Researcher: The target is an AlpA family transcriptional regulator from Nitrosomonadales, with this sequence: MQSNLLQSVPAHGQQHQVIDYLITRKTVEKLSGLSRATIYRLIKAGKFPRPLSIGSGAVRWRQSDVVAWQQSLSATV

The starting binder is this nanobody: QLQLVESGGGLVQAGGSMRLSCAASRNIIDNIMGWHRQAPGKQRELVAKILGDRPTYADSVKGRFTISRDNTKNTVYLQMNSLKVEDTAVYYCAALDLLTLENYWGQGTQVTVSS

A model of the two together, with the target as the first chain:
Amino acid sequence: MQSNLLQSVPAHGQQHQVIDYLITRKTVEKLSGLSRATIYRLIKAGKFPRPLSIGSGAVRWRQSDVVAWQQSLSATV
Amino acid sequence: QLQLVESGGGLVQAGGSMRLSCAASRNIIDNIMGWHRQAPGKQRELVAKILGDRPTYADSVKGRFTISRDNTKNTVYLQMNSLKVEDTAVYYCAALDLLTLENYWGQGTQVTVSS
Repeated sequence: MQSNLLQSVPAHGQQHQVIDYLITRKTVEKLSGLSRATIYRLIKAGKFPRPLSIGSGAVRWRQSDVVAWQQSLSATV
Repeated sequence: QLQLVESGGGLVQAGGSMRLSCAASRNIIDNIMGWHRQAPGKQRELVAKILGDRPTYADSVKGRFTISRDNTKNTVYLQMNSLKVEDTAVYYCAALDLLTLENYWGQGTQVTVSS
């Protein structure tokens, strides 16, 4: 059963908080264009945001970390 | 070292099409690949780049140019359609290695669009 956690509504409305999605590796691949193998090579090299552990061996990324990583590259190529 | 060699440039009439190729000397899977251009008397500018399979374009070429890559052939392409005289420039292939953050550049290929 799929979760309906894709809502973008802030927890306290529009004033002080923005919901930062925790996204799967598959979503990181789609958002960044990178393969799984490239993501983990970059993590090992310290060149990509590390995931958060959510227990039971599962990991997620903050969407904002992935977006910030993409933006950090715009000035170099 | 990564060597980049552009090909496919030349003379074309306005409204025409041209495809540039960039051959890399090794695999490019962990690289951002891009095309830049420099017209006479102007600064080099980004035309298009591709991160993995996700392209980005300069506003001046959106809808007319398409960047693509074939990692099995270590090759990047720039398909240029609806060419304008303003597209006349030397076009450079570029790479950013995501593991080392080193930049690499080709020698460039001349594209001349005649009216």

Where does it sit?

Modeller: On a mostly helical surface, where target Leu34, Leu42, Trp69 and Leu73 offer hydrophobic side chains and Thr38 and Arg41 polar ones. The site also includes the loop at Gly33 and the terminal Val77. All structures and outcomes here are computed, not measured. Numbering is sequential along each chain, without an antibody scheme.

Researcher: What does p.Ile32Phe do in the nanobody's CDR1?

Modeller: It is predicted to weaken binding. Binder Ile32 rests against target Leu73 and Val77, whereas the phenylalanine candidate cannot be placed reliably. The ring may be too bulky.

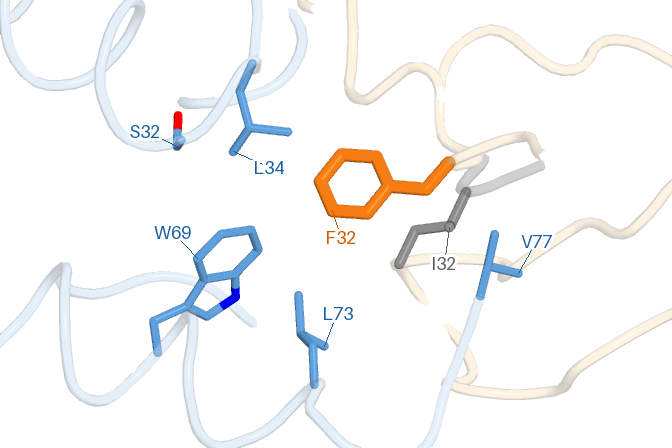
The p.Ile32Phe swap, with the old side chain gray, the new one orange, and target residues including Leu73 and Val77 blue. These views use one predicted model apiece and draw its polar contacts as dashes; the description keeps to bonds found in a majority of the models.

Researcher: And p.Arg54Trp, in CDR2?

Modeller: A predicted loss. Binder Arg54 donates a hydrogen bond to the backbone of target Leu31. Tryptophan leaves the docking uncertain, perhaps because its rigid ring cannot reach in the same way.

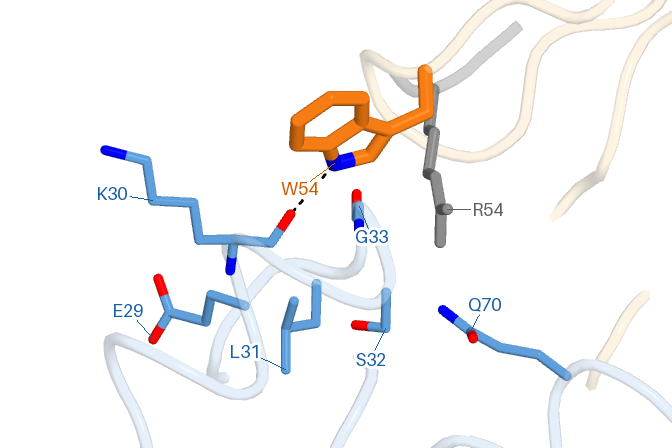
The p.Arg54Trp swap with target Lys30, Leu31 and Ser32.

Researcher: What about p.Gly52Ser/p.Arg54Met?

Modeller: The pair underperforms in silico, with no dependable arrangement. Binder Gly52 just grazes target Gly33, so serine might crowd that loop, while methionine lacks arginine's hydrogen-bonding group. Either swap could be responsible.

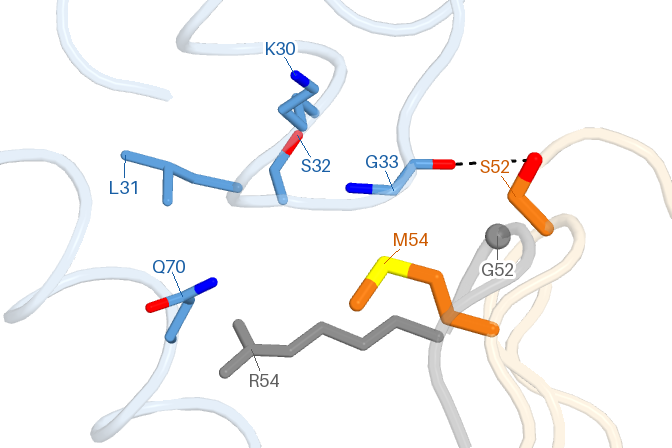
The p.Gly52Ser/p.Arg54Met swaps with target Leu31 and Gly33.

Researcher: Staying in CDR2, how does p.Leu51Ser/p.Asp53Leu fare?

Modeller: The predicted effect is about neutral, so the start remains the running best. Binder position 51 trades packing against target Leu34 and Trp69 for a hydrogen bond to the Ser32 backbone. Position 53 keeps its backbone bond to target Gly33. Elsewhere, binder His36 bonds to the backbone of target Thr76 and binder Leu98 reaches target Trp69, possibly offsetting the lost packing.

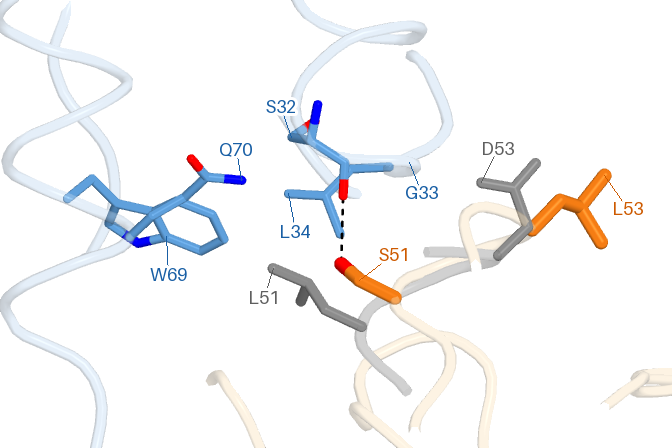
The p.Leu51Ser/p.Asp53Leu swaps with target Ser32, Gly33, Leu34 and Trp69.

Researcher: And p.Asp53His alone?

Modeller: Essentially no predicted change. Both residues bond to target Gly33 backbone to backbone, which needs no particular side chain.

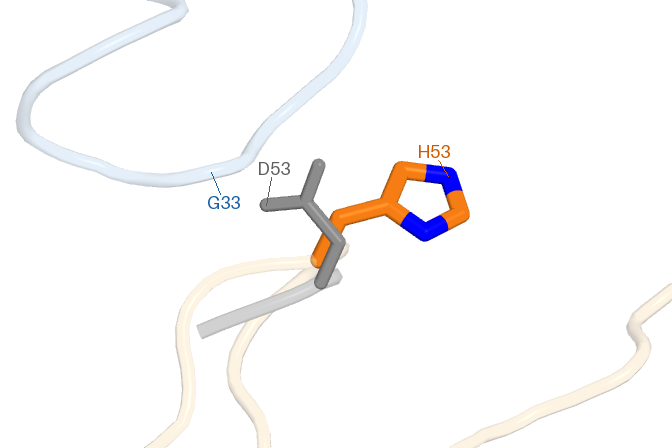
The p.Asp53His swap with target Gly33.

Researcher: What happens next door with p.Gly52Leu?

Modeller: The modelled interface deteriorates. Glycine's light touch on target Gly33 gives way to an uncertain placement. Leucine may not fit, or CDR2 may need a bend that glycine allows.

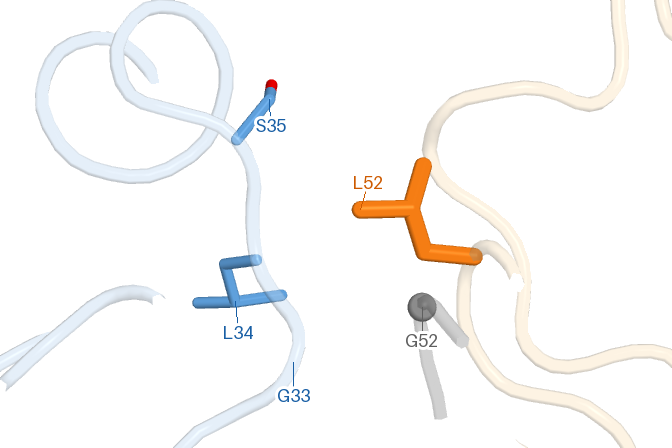
The p.Gly52Leu swap with target Gly33, Leu34 and Ser35.

Researcher: How about p.Arg54Lys/p.Leu96Phe, spanning CDR2 and CDR3?

Modeller: A predicted gain, and this candidate becomes the running best. Binder Lys54, still a flexible, positive donor, bonds to the backbone of target Lys30 instead of Leu31 and lies against Gly33. Binder Phe96 covers target Thr76 as well as Val77, where leucine meets only Val77. Both changes could help, but their contributions cannot be separated.

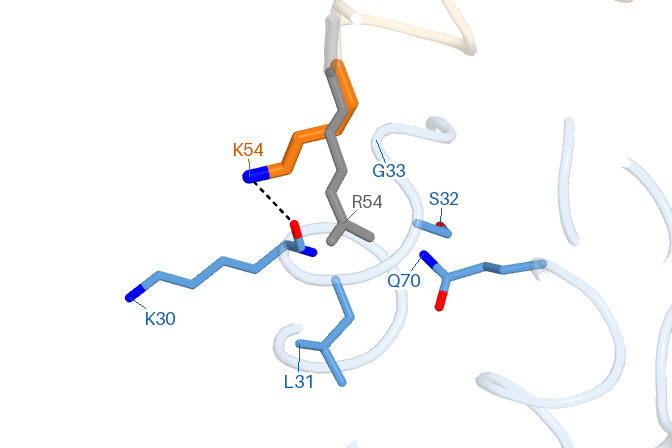
The p.Arg54Lys swap with target Lys30, Leu31 and Gly33.

Researcher: On that background, what does p.Ile32Leu do?

Modeller: It outperforms in silico and is carried forward. Binder Leu32 keeps target Val77 but loses Leu73 in this model, while binder Lys54 picks up target Ser32. Leucine's different branching may sit more comfortably, though the contacts do not clearly explain the gain.

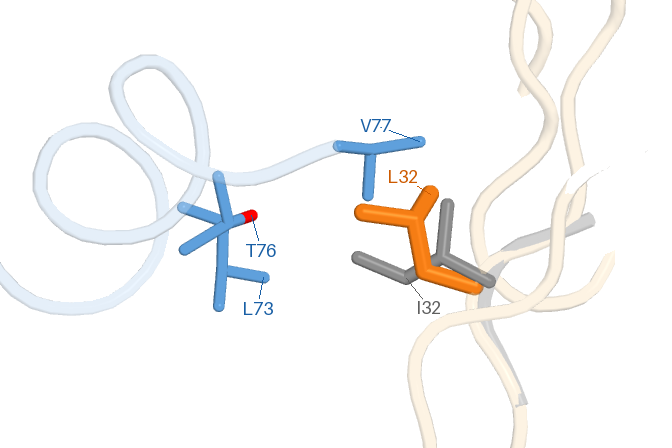
The p.Ile32Leu swap with target Leu73, Thr76 and Val77.

Researcher: And p.Leu51His/p.Phe96Met?

Modeller: The predicted effect is strongly negative. In the running best, binder Leu51 nestles among target Leu34, Trp69 and Leu73, and binder Phe96 covers target Thr76 and Val77. This candidate finds no convincing fit. A polar ring in that hydrophobic patch, the missing ring at 96, or both could be the cause.

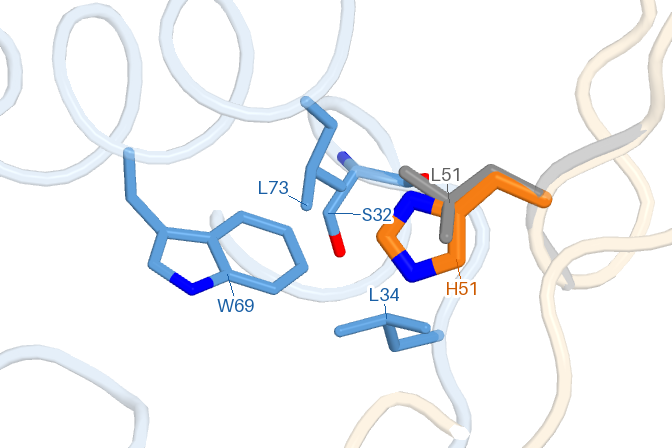
The p.Leu51His swap, overlaid on the earlier design's pose, with target Leu34, Trp69 and Leu73.

Researcher: Back in CDR1, what about p.Asp30Ser?

Modeller: A large predicted loss. Binder Asp30 forms a hydrogen bond with target Thr38 and a salt bridge with Arg41. Serine, shorter and uncharged, manages only a hydrogen bond to Arg41, which suggests that the carboxylate matters.

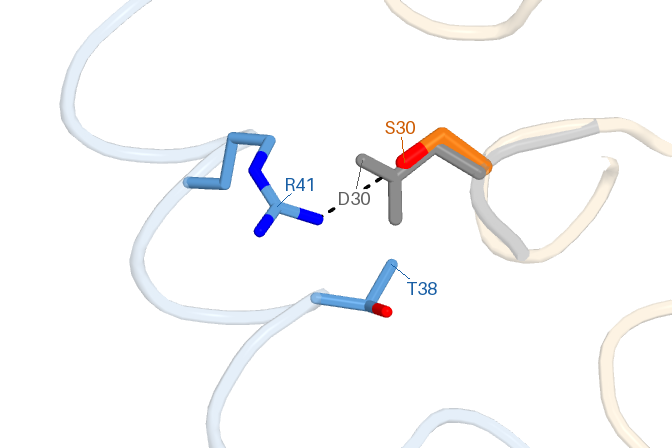
The p.Asp30Ser swap with target Thr38 and Arg41.

Researcher: How does p.Ile29Val/p.Leu98Gln, in CDR1 and CDR3, compare?

Modeller: It is predicted to weaken binding greatly, and its placement is unreliable. Binder Ile29 only brushes target Thr38 and Arg41, whereas binder Leu98 presses against target Leu42, Trp69 and Leu73. A polar amide on that greasy surface is the likelier culprit, although neither swap is isolated.

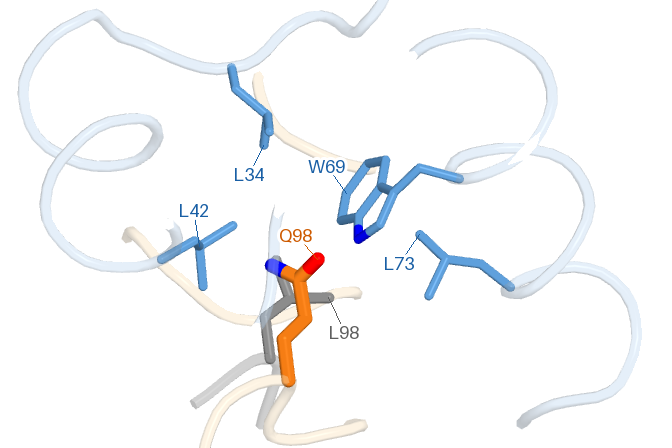
The p.Leu98Gln swap, overlaid on the earlier design's pose, with target Leu42, Trp69 and Leu73.

Researcher: What does p.Gly52Asn give?

Modeller: The modelled interface deteriorates sharply. Glycine skims target Gly33 and Leu34, and asparagine yields no trustworthy complex. Since polar and hydrophobic replacements both suffer, size or backbone shape seems the issue.

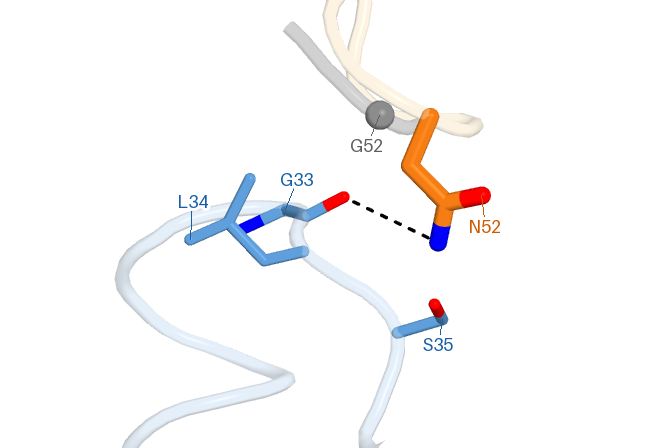
The p.Gly52Asn swap with target Gly33, Leu34 and Ser35.

Researcher: And p.Asp53Thr?

Modeller: About level in silico, so aspartate stays. The backbone bond to target Gly33 persists, and the charge appears dispensable here.

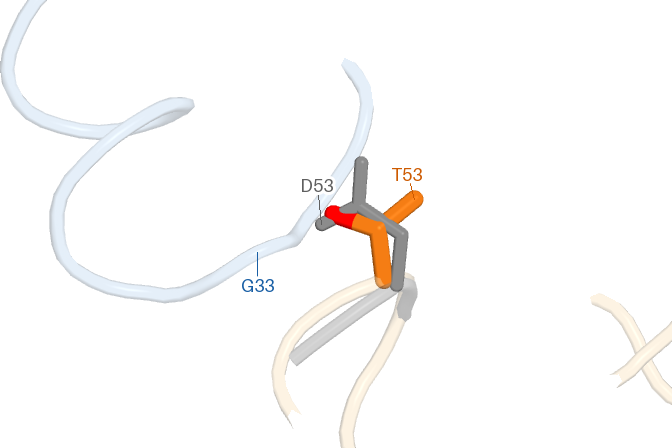
The p.Asp53Thr swap with target Gly33.

Researcher: What about p.Gly52Tyr?

Modeller: It underperforms by a wide margin in silico and has no clear docking. Where glycine passes close to target Gly33 and Leu34, there is probably no room for an aromatic ring.

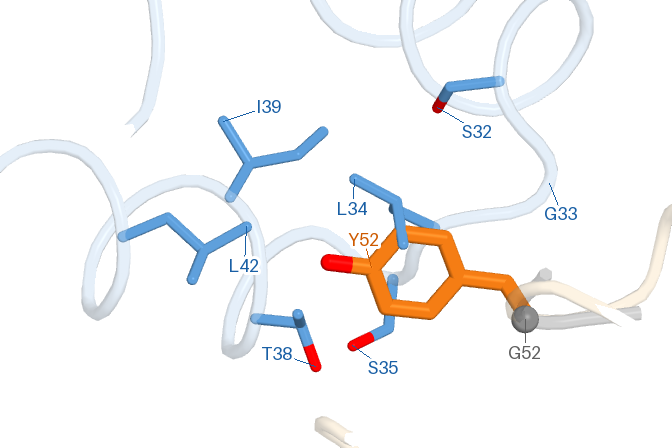
The p.Gly52Tyr swap, overlaid on the earlier design's pose, with target Gly33, Leu34 and Thr38.

Researcher: In CDR3, how does p.Phe96His fare?

Modeller: It is predicted to strengthen binding and joins the running best. Histidine keeps phenylalanine's contacts with target Thr76 and Val77, while binder Asn103 and Trp105 now also meet Val77. The smaller ring may let the target's tail settle closer.

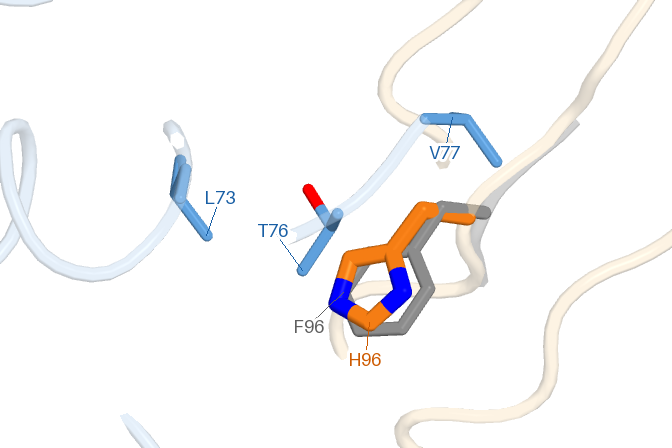
The p.Phe96His swap with target Leu73, Thr76 and Val77.

Researcher: And p.His96Ser?

Modeller: The predicted loss is large. Serine touches target Val77 but not Thr76. Binder Leu98 also loses target Trp69, and binder Leu101 loses target Lys47, so serine may be too small to support CDR3's arrangement.

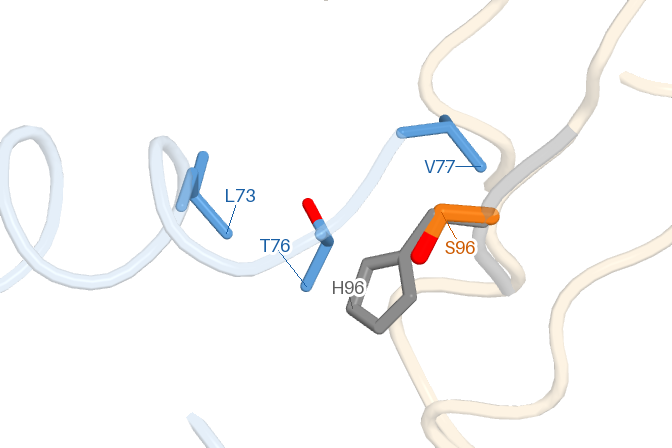
The p.His96Ser swap with target Leu73, Thr76 and Val77.

Researcher: What does p.Leu98Pro do?

Modeller: Its predicted effect is heavily negative. Leucine spans target Leu42, Trp69 and Leu73, whereas the proline candidate cannot be positioned with confidence. Proline is shorter and restricts the backbone, so it may both lose packing and distort CDR3.

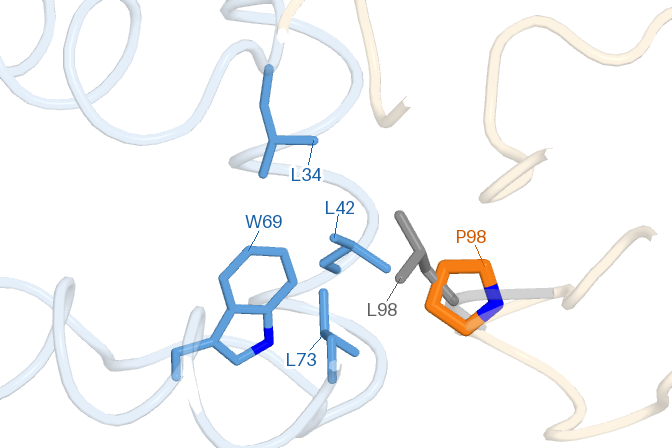
The p.Leu98Pro swap with target Leu42, Trp69 and Leu73.

Researcher: Which candidate ranks highest overall?

Modeller: The one carrying p.Ile32Leu/p.Arg54Lys/p.Leu96His relative to the start. It shows a large predicted gain and a confidently modelled interface. Its sequence is: QLQLVESGGGLVQAGGSMRLSCAASRNIIDNLMGWHRQAPGKQRELVAKILGDKPTYADSVKGRFTISRDNTKNTVYLQMNSLKVEDTAVYYCAAHDLLTLENYWGQGTQVTVSS

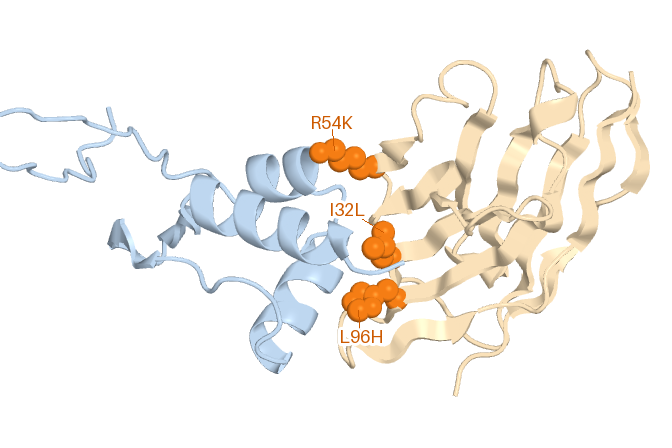
The whole final complex, target pale blue and binder pale orange, with side chains that differ from the start as orange spheres.

Researcher: So what does this target want from a binder?

Modeller: The predictions favor aspartate at binder position 30, facing target Thr38 and Arg41, alongside a group of leucines. In the final model, binder Leu32, Leu51, Leu98 and Leu99 together cover target Leu34, Leu42, Trp69 and Leu73. At binder position 96, histidine's compact ring is preferred against the target's tail, whose Val77 also meets binder His36, Ala94, Asn103 and Trp105.

In CDR2, they favor glycine at 52 and a flexible, positive donor at 54, where the final lysine bonds to the backbone of target Leu31. Position 53 works through its backbone and tolerates varied side chains.

They argue against replacing binder Gly52, putting large aromatics at 32 or 54, shrinking 30 or 96 to serine, and placing proline at 98. Glutamine at 98 and histidine at 51 are also suspect, though each appears only alongside another swap.